Shaping a nanobody against a CopC domain-containing protein

The starting design was a 123-residue nanobody set against a CopC domain-containing protein from an Actinomycetes bacterium. All structures and outcomes here are a model's predictions, not laboratory measurements. Residues are numbered sequentially along each chain, without an antibody numbering scheme.

Target sequence: MVNKKVLTAALVVLLSLGGLPAQSHSQLVDASPRPNTTLTTSPRQVLLTFNEELIDLGGKSNVITVTNARNQRVAVGQTVVASNQLSASFSRNLAVGRYTVWWRAVSADGHPISGKYRFSITKRR

Starting binder: QVQLVESGGGLVQAGGSLRLSCAASGANSNLYLWTWFRQAPGKEREFVAAVNLKADTTTYLPSVKGRFTISRDNAKNTVYLQMSSLKPEDTAVYYCGGNDNYDEDYPVNVRYWGQGTQVTVSS

A model of the two together, with the target as the first chain:
């Protein structure tokens, strides 16, 4: 839990920045594939959109990871940071099944945030 | 624990230059990540520049690219921010940040912060 513990120090800086007291937090505001969706075609990429600019500190400071239903990593390309978006391309078409997207992003104020969501792929009849 | 101390701030006319310094000291003060951030009154802290020695990358806020240069002196365990063509909107407290604990699977981005140095750019 080292990564999560150190994020706690950054969280002190981010307290209540969102909302009407003029605080805002970097938050995920859109995702493709969408959370809890079922697709009939293999997506080309994961594309995550945030409400604030992101910064590229190099390394794995911003990262997208995908796992299948057996918790095995699915091959994705290098995570790309562009403005307020993260993306990673799938190397191969995905098989039918359930997938978990894990992500970490660093906002322009240096605060790291993370999350996860799932989507599924099924065959069209 | 690592301590970061900034220096070199001050008052400068628009179009002028300043060089900020950030010296690291303390146990395990070999940082792989050196950053500069700034915060103007009433505004959120914003990223300015970084060098990541593990990724071999240097990154700048677009509005300062070409005007600011981050550099490092290994022997002095110090990072610099050379600021040129300064504008009134560059007025802020400048903070040095760093990280010494690289973990490829769970990187900690900025772990240590300095207390900041004031830069004021007058017209």
């Amino acid at each position: 839990m080292v990564n999560k513990k150190v994020l706690t120090a950054a969280l002190v800086v981010l307290l209540s920045l969102g909302g009407l007291p003029a605080q805002s937090h970097s938050q995920l505001v859109d995702a493709s594939p969408r959370p809890n969706t079922t697709l009939t075609t293999s997506p080309r990429q994961v594309l995550l959109t945030f409400n604030e600019e992101l910064i590229d500190l190099g390394g794995k400071s911003n990262v997208i990871t995908v796992t299948n239903a057996r918790n095995q990593r699915v091959a994705v390309g290098q995570t790309v940071v562009a403005s307020n978006q993260l993306s990673a391309s799938f190397s191969r078409n995905l098989a039918v099944g359930r997938y978990t997207v894990w992500w970490r992003a660093v906002s322009a104020d240096g605060h790291p945030i993370s999350g996860k969501y799932r989507f599924s792929i099924t065959k069209r009849r | 624990q690592v301590q970061l101390v900034e220096s070199g701030g001050g008052l400068v006319q628009a179009g002028g230059s300043l060089r900020l310094s950030c010296a690291a000291s303390g146990a395990n003060s070999n940082l792989y990540l050196w950053t500069w951030f700034r915060q103007a009154p009433g505004k959120e802290r914003e990223f300015v520049a970084a060098v990541n020695l593990k990724a071999d990358t240097t990154t700048y806020l677009p509005s300062v690219k070409g005007r600011f240069t981050i550099s490092r002196d290994n022997a002095k365990n110090t990072v610099y921010l050379q600021m040129s063509s300064l504008k009134p909107e560059d007025t802020a407290v400048y903070y040095c940040g760093g990280n010494d604990n690289y973990d490829e699977d769970y990187p900690v981005n900025v772990r240590y912060w300095g207390q900041g140095t004031q830069v004021t750019v007058s017209s």

The binder's framework residue Phe37 lay against the target's Ile55, Asp109 and Gly110, while its Leu33, Phe47 and Asn109 surrounded the target's Leu57. From CDR2, Asn52 and Thr59 hydrogen-bonded to the target backbone at Leu57 and Asp56, respectively. From CDR3, Glu104 formed a salt bridge with the target's Lys60, and Pro107 rested against Lys60 and Arg104. Each mutant was made from, and compared with, the best design so far, called the baseline.

Given T59Y, the model expected diminished binding. The binder's Thr59 had offered its hydroxyl to the backbone of the target's Asp56, and with tyrosine the complex could not be placed reliably. A short polar side chain probably suited this close approach better than a long aromatic one.

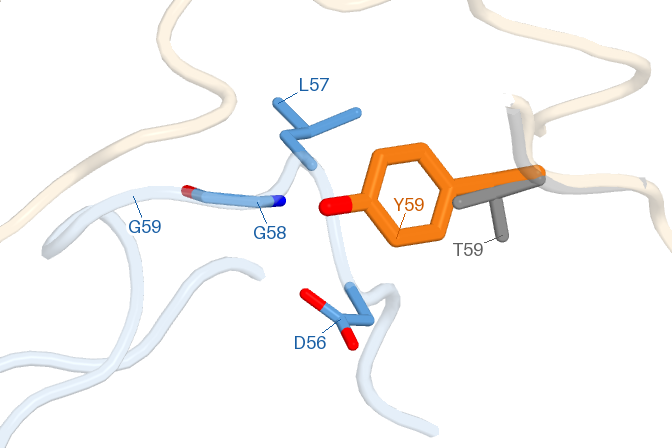
T59Y overlaid on the earlier pose near target Asp56 to Gly59, with the old side chain gray, the new one orange and target residues blue. Only one of the repeated predictions is pictured each time, with dashes for its possible hydrogen bonds; only those that persist from model to model count as bonds in the text.

Predicted affinity decreased following N52Y with Y106Q. The binder's Asn52 had bonded to the backbone of the target's Leu57, whereas Tyr106 had only grazed the target's Arg104. No dependable pose emerged. Losing the amide's hydrogen bond was a plausible cause, but the edits were not separated.

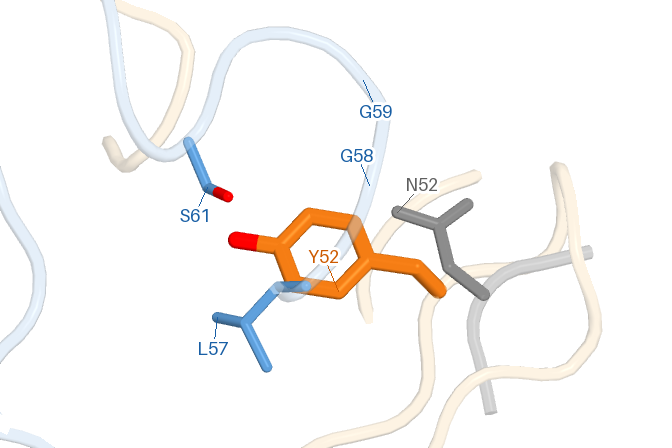
N52Y beside target Leu57, Gly58, Gly59 and Ser61.

The E104D mutant was predicted to bind more favorably and became the baseline. The shorter acid gave up the salt bridge to the target's Lys60 and bonded to that residue through its own backbone instead. The binder's Pro107 left Lys60, while Val108 gained contact with the target's Leu57 and Gly59 and a backbone-to-backbone hydrogen bond with Lys60. A closer fit of CDR3 apparently outweighed the lost charge pair.

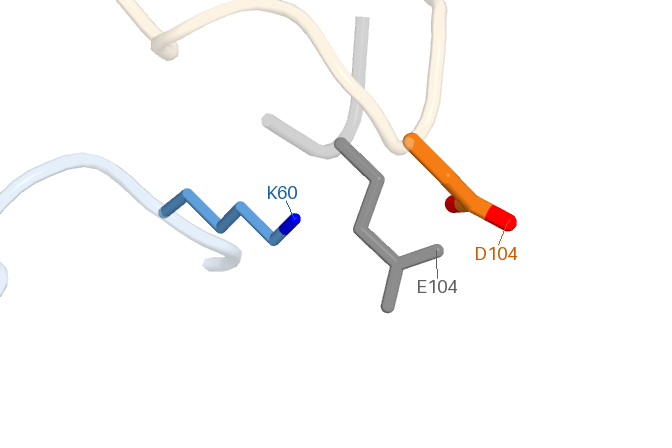
E104D beside target Lys60.

With S29A, P107Y and V110I together, the model expected improved binding, and all three were carried forward. Tyr107 kept proline's contact with the target's Arg104 and also reached Val63, as suits a broad ring that can lie against both arginine and aliphatic side chains. Ile110 settled against the target's Leu57, which valine had only brushed, although the binder's Phe47 lost that contact. Position 29 made no consistent contact either way. This mutant alone could not apportion the credit.

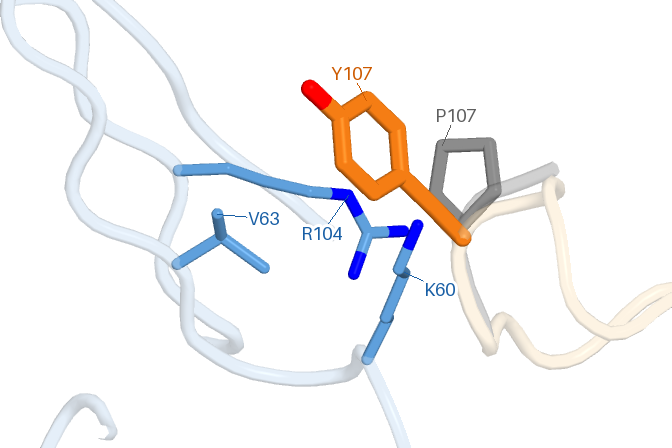
P107Y among target Lys60, Val63 and Arg104.

Predicted affinity fell following Y107G. Glycine lost the target's Val63 and only skimmed Lys60 and Arg104, and the binder's Val108 lost its backbone bond with Lys60. The ring therefore seemed both to cover target surface and to steady its neighbor.

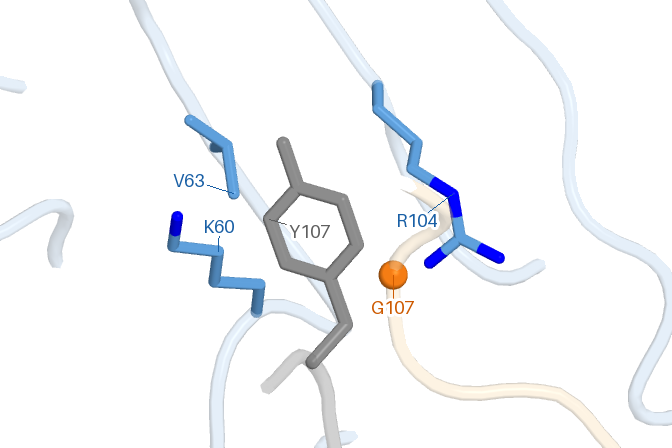
Y107G among target Lys60, Val63 and Arg104.

The mutant combining A50F and I110L was computed to bind far less favorably. The binder's Ala50 had lain at the edge of the target's Leu57, with Ile110 firmly against it, and the new complex had no trustworthy arrangement. Phenylalanine may have crowded the site, or leucine's different branching may have fitted poorly.

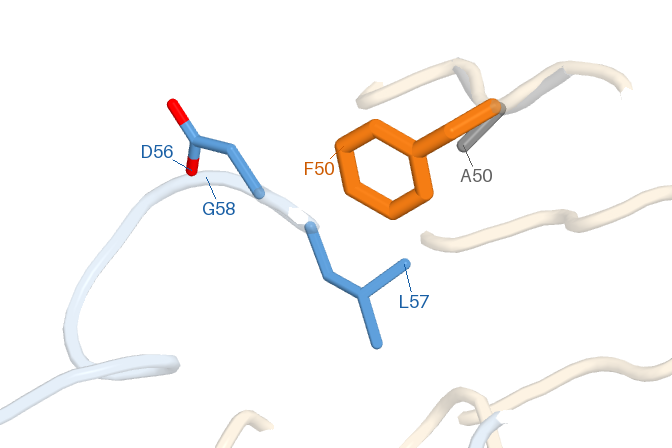
A50F overlaid on the earlier pose near target Asp56, Leu57 and Gly58.

Given V108M, the model expected greatly diminished binding. Valine had nestled against the target's Gly59, Lys60 and Ser61, its backbone bonding to Lys60 and Arg104. Methionine touched Ser61 and Arg104 but kept neither bond, the pose shifted, and the binder's Tyr107 left the target's Val63. A compact, branched side chain probably let the two backbones approach as a longer one could not.

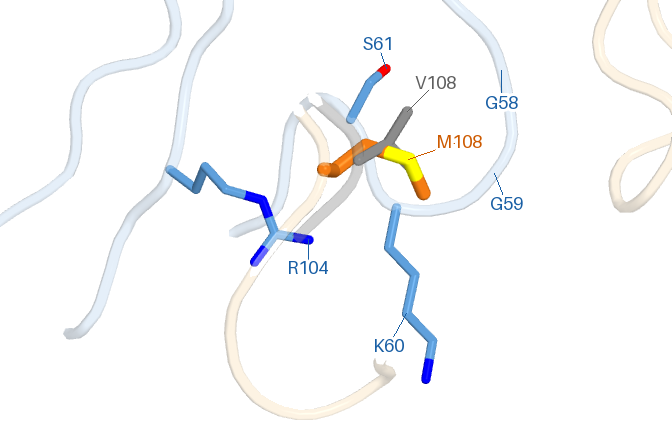
V108M near target Gly58 to Ser61 and Arg104, with the old binder overlaid on the new pose.

Modelled affinity decreased following Y106D. Tyrosine had made only slight contact with the target's Lys60, and aspartate, in a shifted pose, grazed Lys5 instead. The binder's Tyr107 lost the target's Val63, and Val108 lost Gly59 and its backbone bond with Lys60. A peripheral residue could thus matter, perhaps through the shape of the loop.

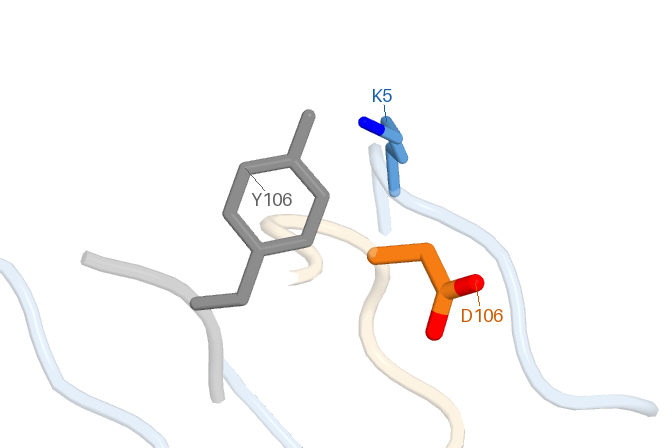
Y106D near target Lys5, with the old binder overlaid on the new pose.

The mutant pairing T57Q with T59Y was predicted to bind much less favorably than the baseline. Gln57 lost threonine's faint contact with the target's Gly58. Tyr59 lay along the target's Asp56, Leu57 and Gly58, trading the backbone bond at Asp56 for one at Gly58, while the binder's Ala55 lost Gly58. The ring's broader contact may have come at the cost of displacing CDR2, though Gln57 could also have contributed.

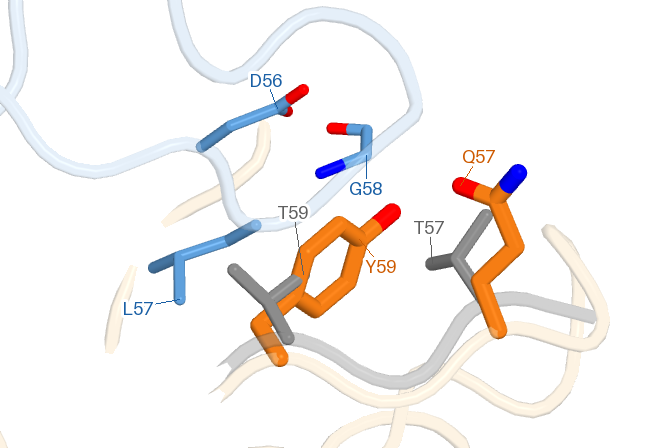
T59Y and T57Q near target Asp56, Leu57 and Gly58.

Given Y106E and N109Q, the model expected better binding, and this mutant became the baseline. Position 106 still only brushed the target's Lys60, and position 109 its Arg104, so the contacts did not explain the gain. Since aspartate at 106 had fared worse, negative charge alone was an unlikely explanation.

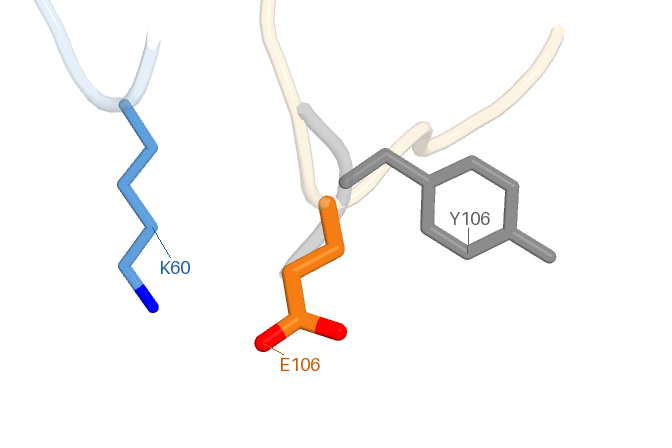
Y106E beside target Lys60.

Predicted affinity dropped sharply following L33M with T57E. The binder's Leu33 had pressed against the target's Leu57, and Thr57 had skirted Gly58, but the mutant could not be positioned with confidence. Methionine may have loosened the hydrophobic fit, or glutamate may have been repelled by the target's Asp56.

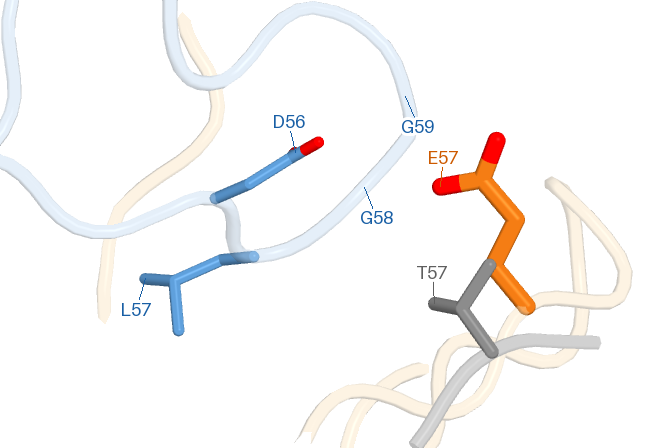
T57E near target Asp56 to Gly59.

The Y107P mutant was predicted to bind less favorably. Restoring proline kept contact with the target's Arg104 but surrendered Val63. This single edit supported the inference that tyrosine's reach had contributed to the earlier three-edit gain.

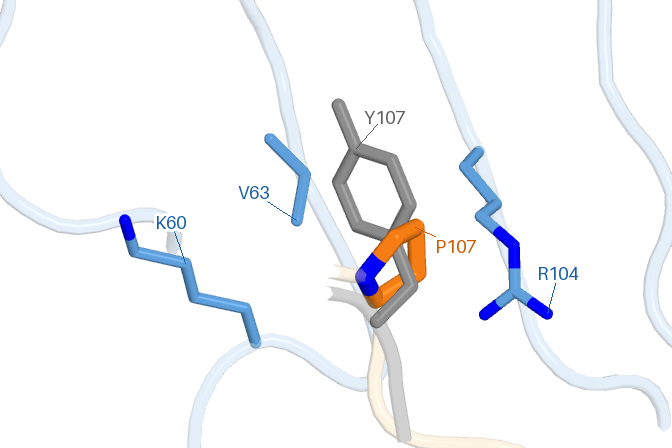
Y107P among target Lys60, Val63 and Arg104.

Given I110G, the model expected much weaker binding. Glycine no longer met the target's Leu57, the pose shifted, and the binder's Phe37 lost the target's Ile55 and Asp109. New contacts elsewhere, including the binder's Val108 with the target's Pro112, did not compensate. A hydrophobic side chain at 110 appeared to hold the wider interface in register.

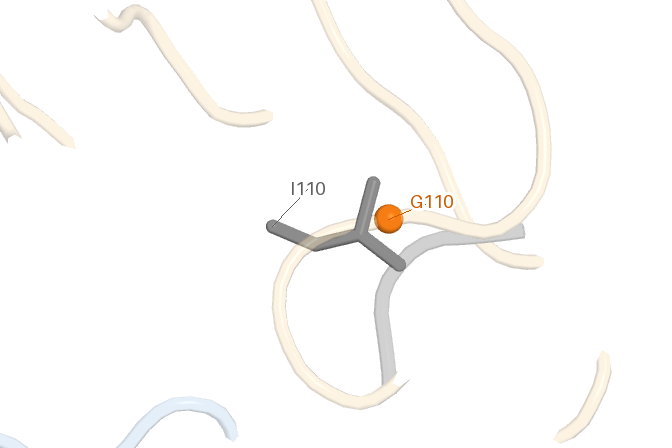
I110G, with the old binder overlaid on the new pose and no target residue near enough to draw.

Computed affinity decreased steeply following T59L, Y107L and V108F, and no credible pose remained. Leu59 lacked the hydroxyl that had bonded to the target's Asp56, Leu107 lacked the ring that had spanned Val63 and Arg104, and Phe108 added bulk where valine had fitted closely. Any of these could have been responsible.

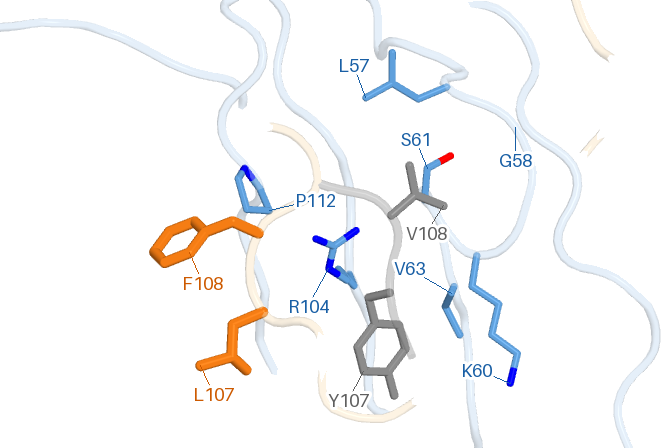
V108F and Y107L overlaid on the earlier pose near target Leu57, Lys60, Ser61, Val63 and Arg104.

The A50V, Y107D and I110V mutant was predicted to bind far less favorably. Val50 gained firmer contact with the target's Leu57, but Val110 left it, and Asp107 made no lasting contact despite a charge complementary to the target's Arg104. The pose shifted, breaking the binder's Thr59 bond to Asp56 and its Val108 bond to Lys60. Losing the ring was a likely contributor, though it was not isolated here.

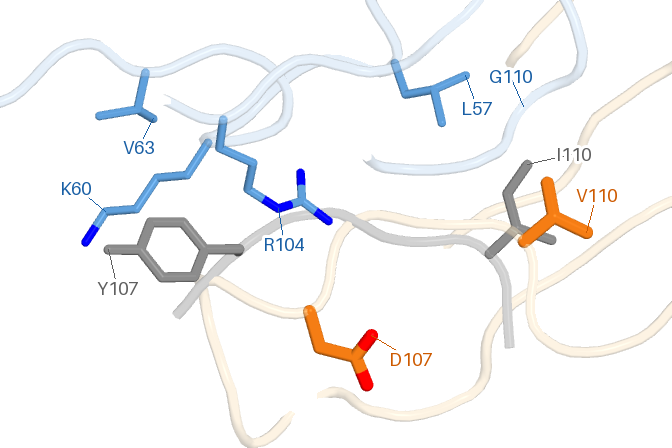
Y107D and I110V near target Leu57, Lys60, Val63, Arg104 and Gly110.

Given Q109R and I110V, the model expected essentially unaltered binding, and the baseline was kept. Arginine, like glutamine, only grazed the target's Arg104, and valine made lighter contact with Leu57 than isoleucine had. Valine therefore seemed tolerable at 110, unless the two edits offset each other.

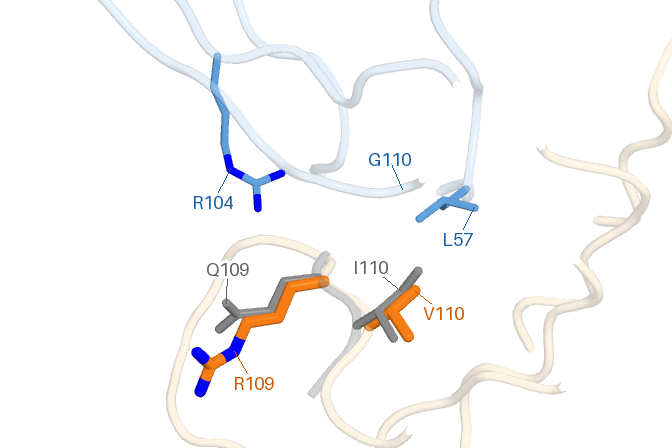
I110V and Q109R near target Leu57, Arg104 and Gly110.

The best design carried S29A, E104D, Y106E, P107Y, N109Q and V110I. It was predicted to bind far better than the start, with moderate confidence in its interface.

Final binder: QVQLVESGGGLVQAGGSLRLSCAASGANANLYLWTWFRQAPGKEREFVAAVNLKADTTTYLPSVKGRFTISRDNAKNTVYLQMSSLKPEDTAVYYCGGNDNYDDDEYVQIRYWGQGTQVTVSS

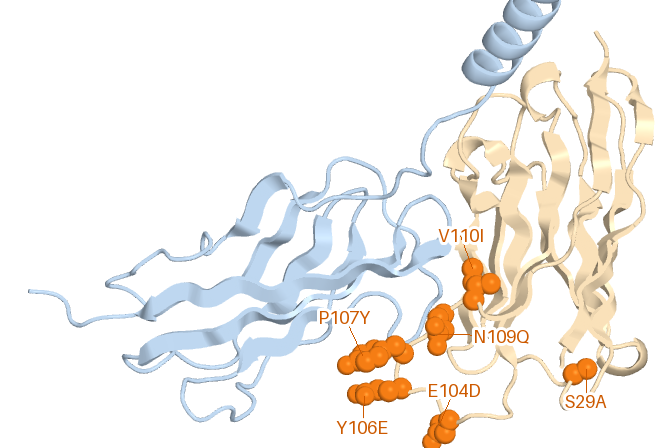
The final complex, with the target pale blue, the binder pale orange and side chains that differ from the start as orange spheres.

For this target, the predictions favor a binder that fits closely around the loop from Ile55 to Ser61. The binder's Leu33 and a branched hydrophobic residue at 110, isoleucine or possibly valine, meet the target's Leu57, while Phe37 and Phe47 cover Ile55. Small polar side chains, Asn52 and Thr59, bond to the loop's backbone. In CDR3, the predictions favor compact valine at 108 for backbone pairing with the target's Lys60, tyrosine at 107 across Val63 and Arg104, and aspartate over glutamate at 104. They disfavor tyrosine at 59, longer side chains at 108, glycine at 107 or 110, proline at 107 and aspartate at 106. Added bulk at 50 or 52 is also suspect, although it was only tried alongside other edits.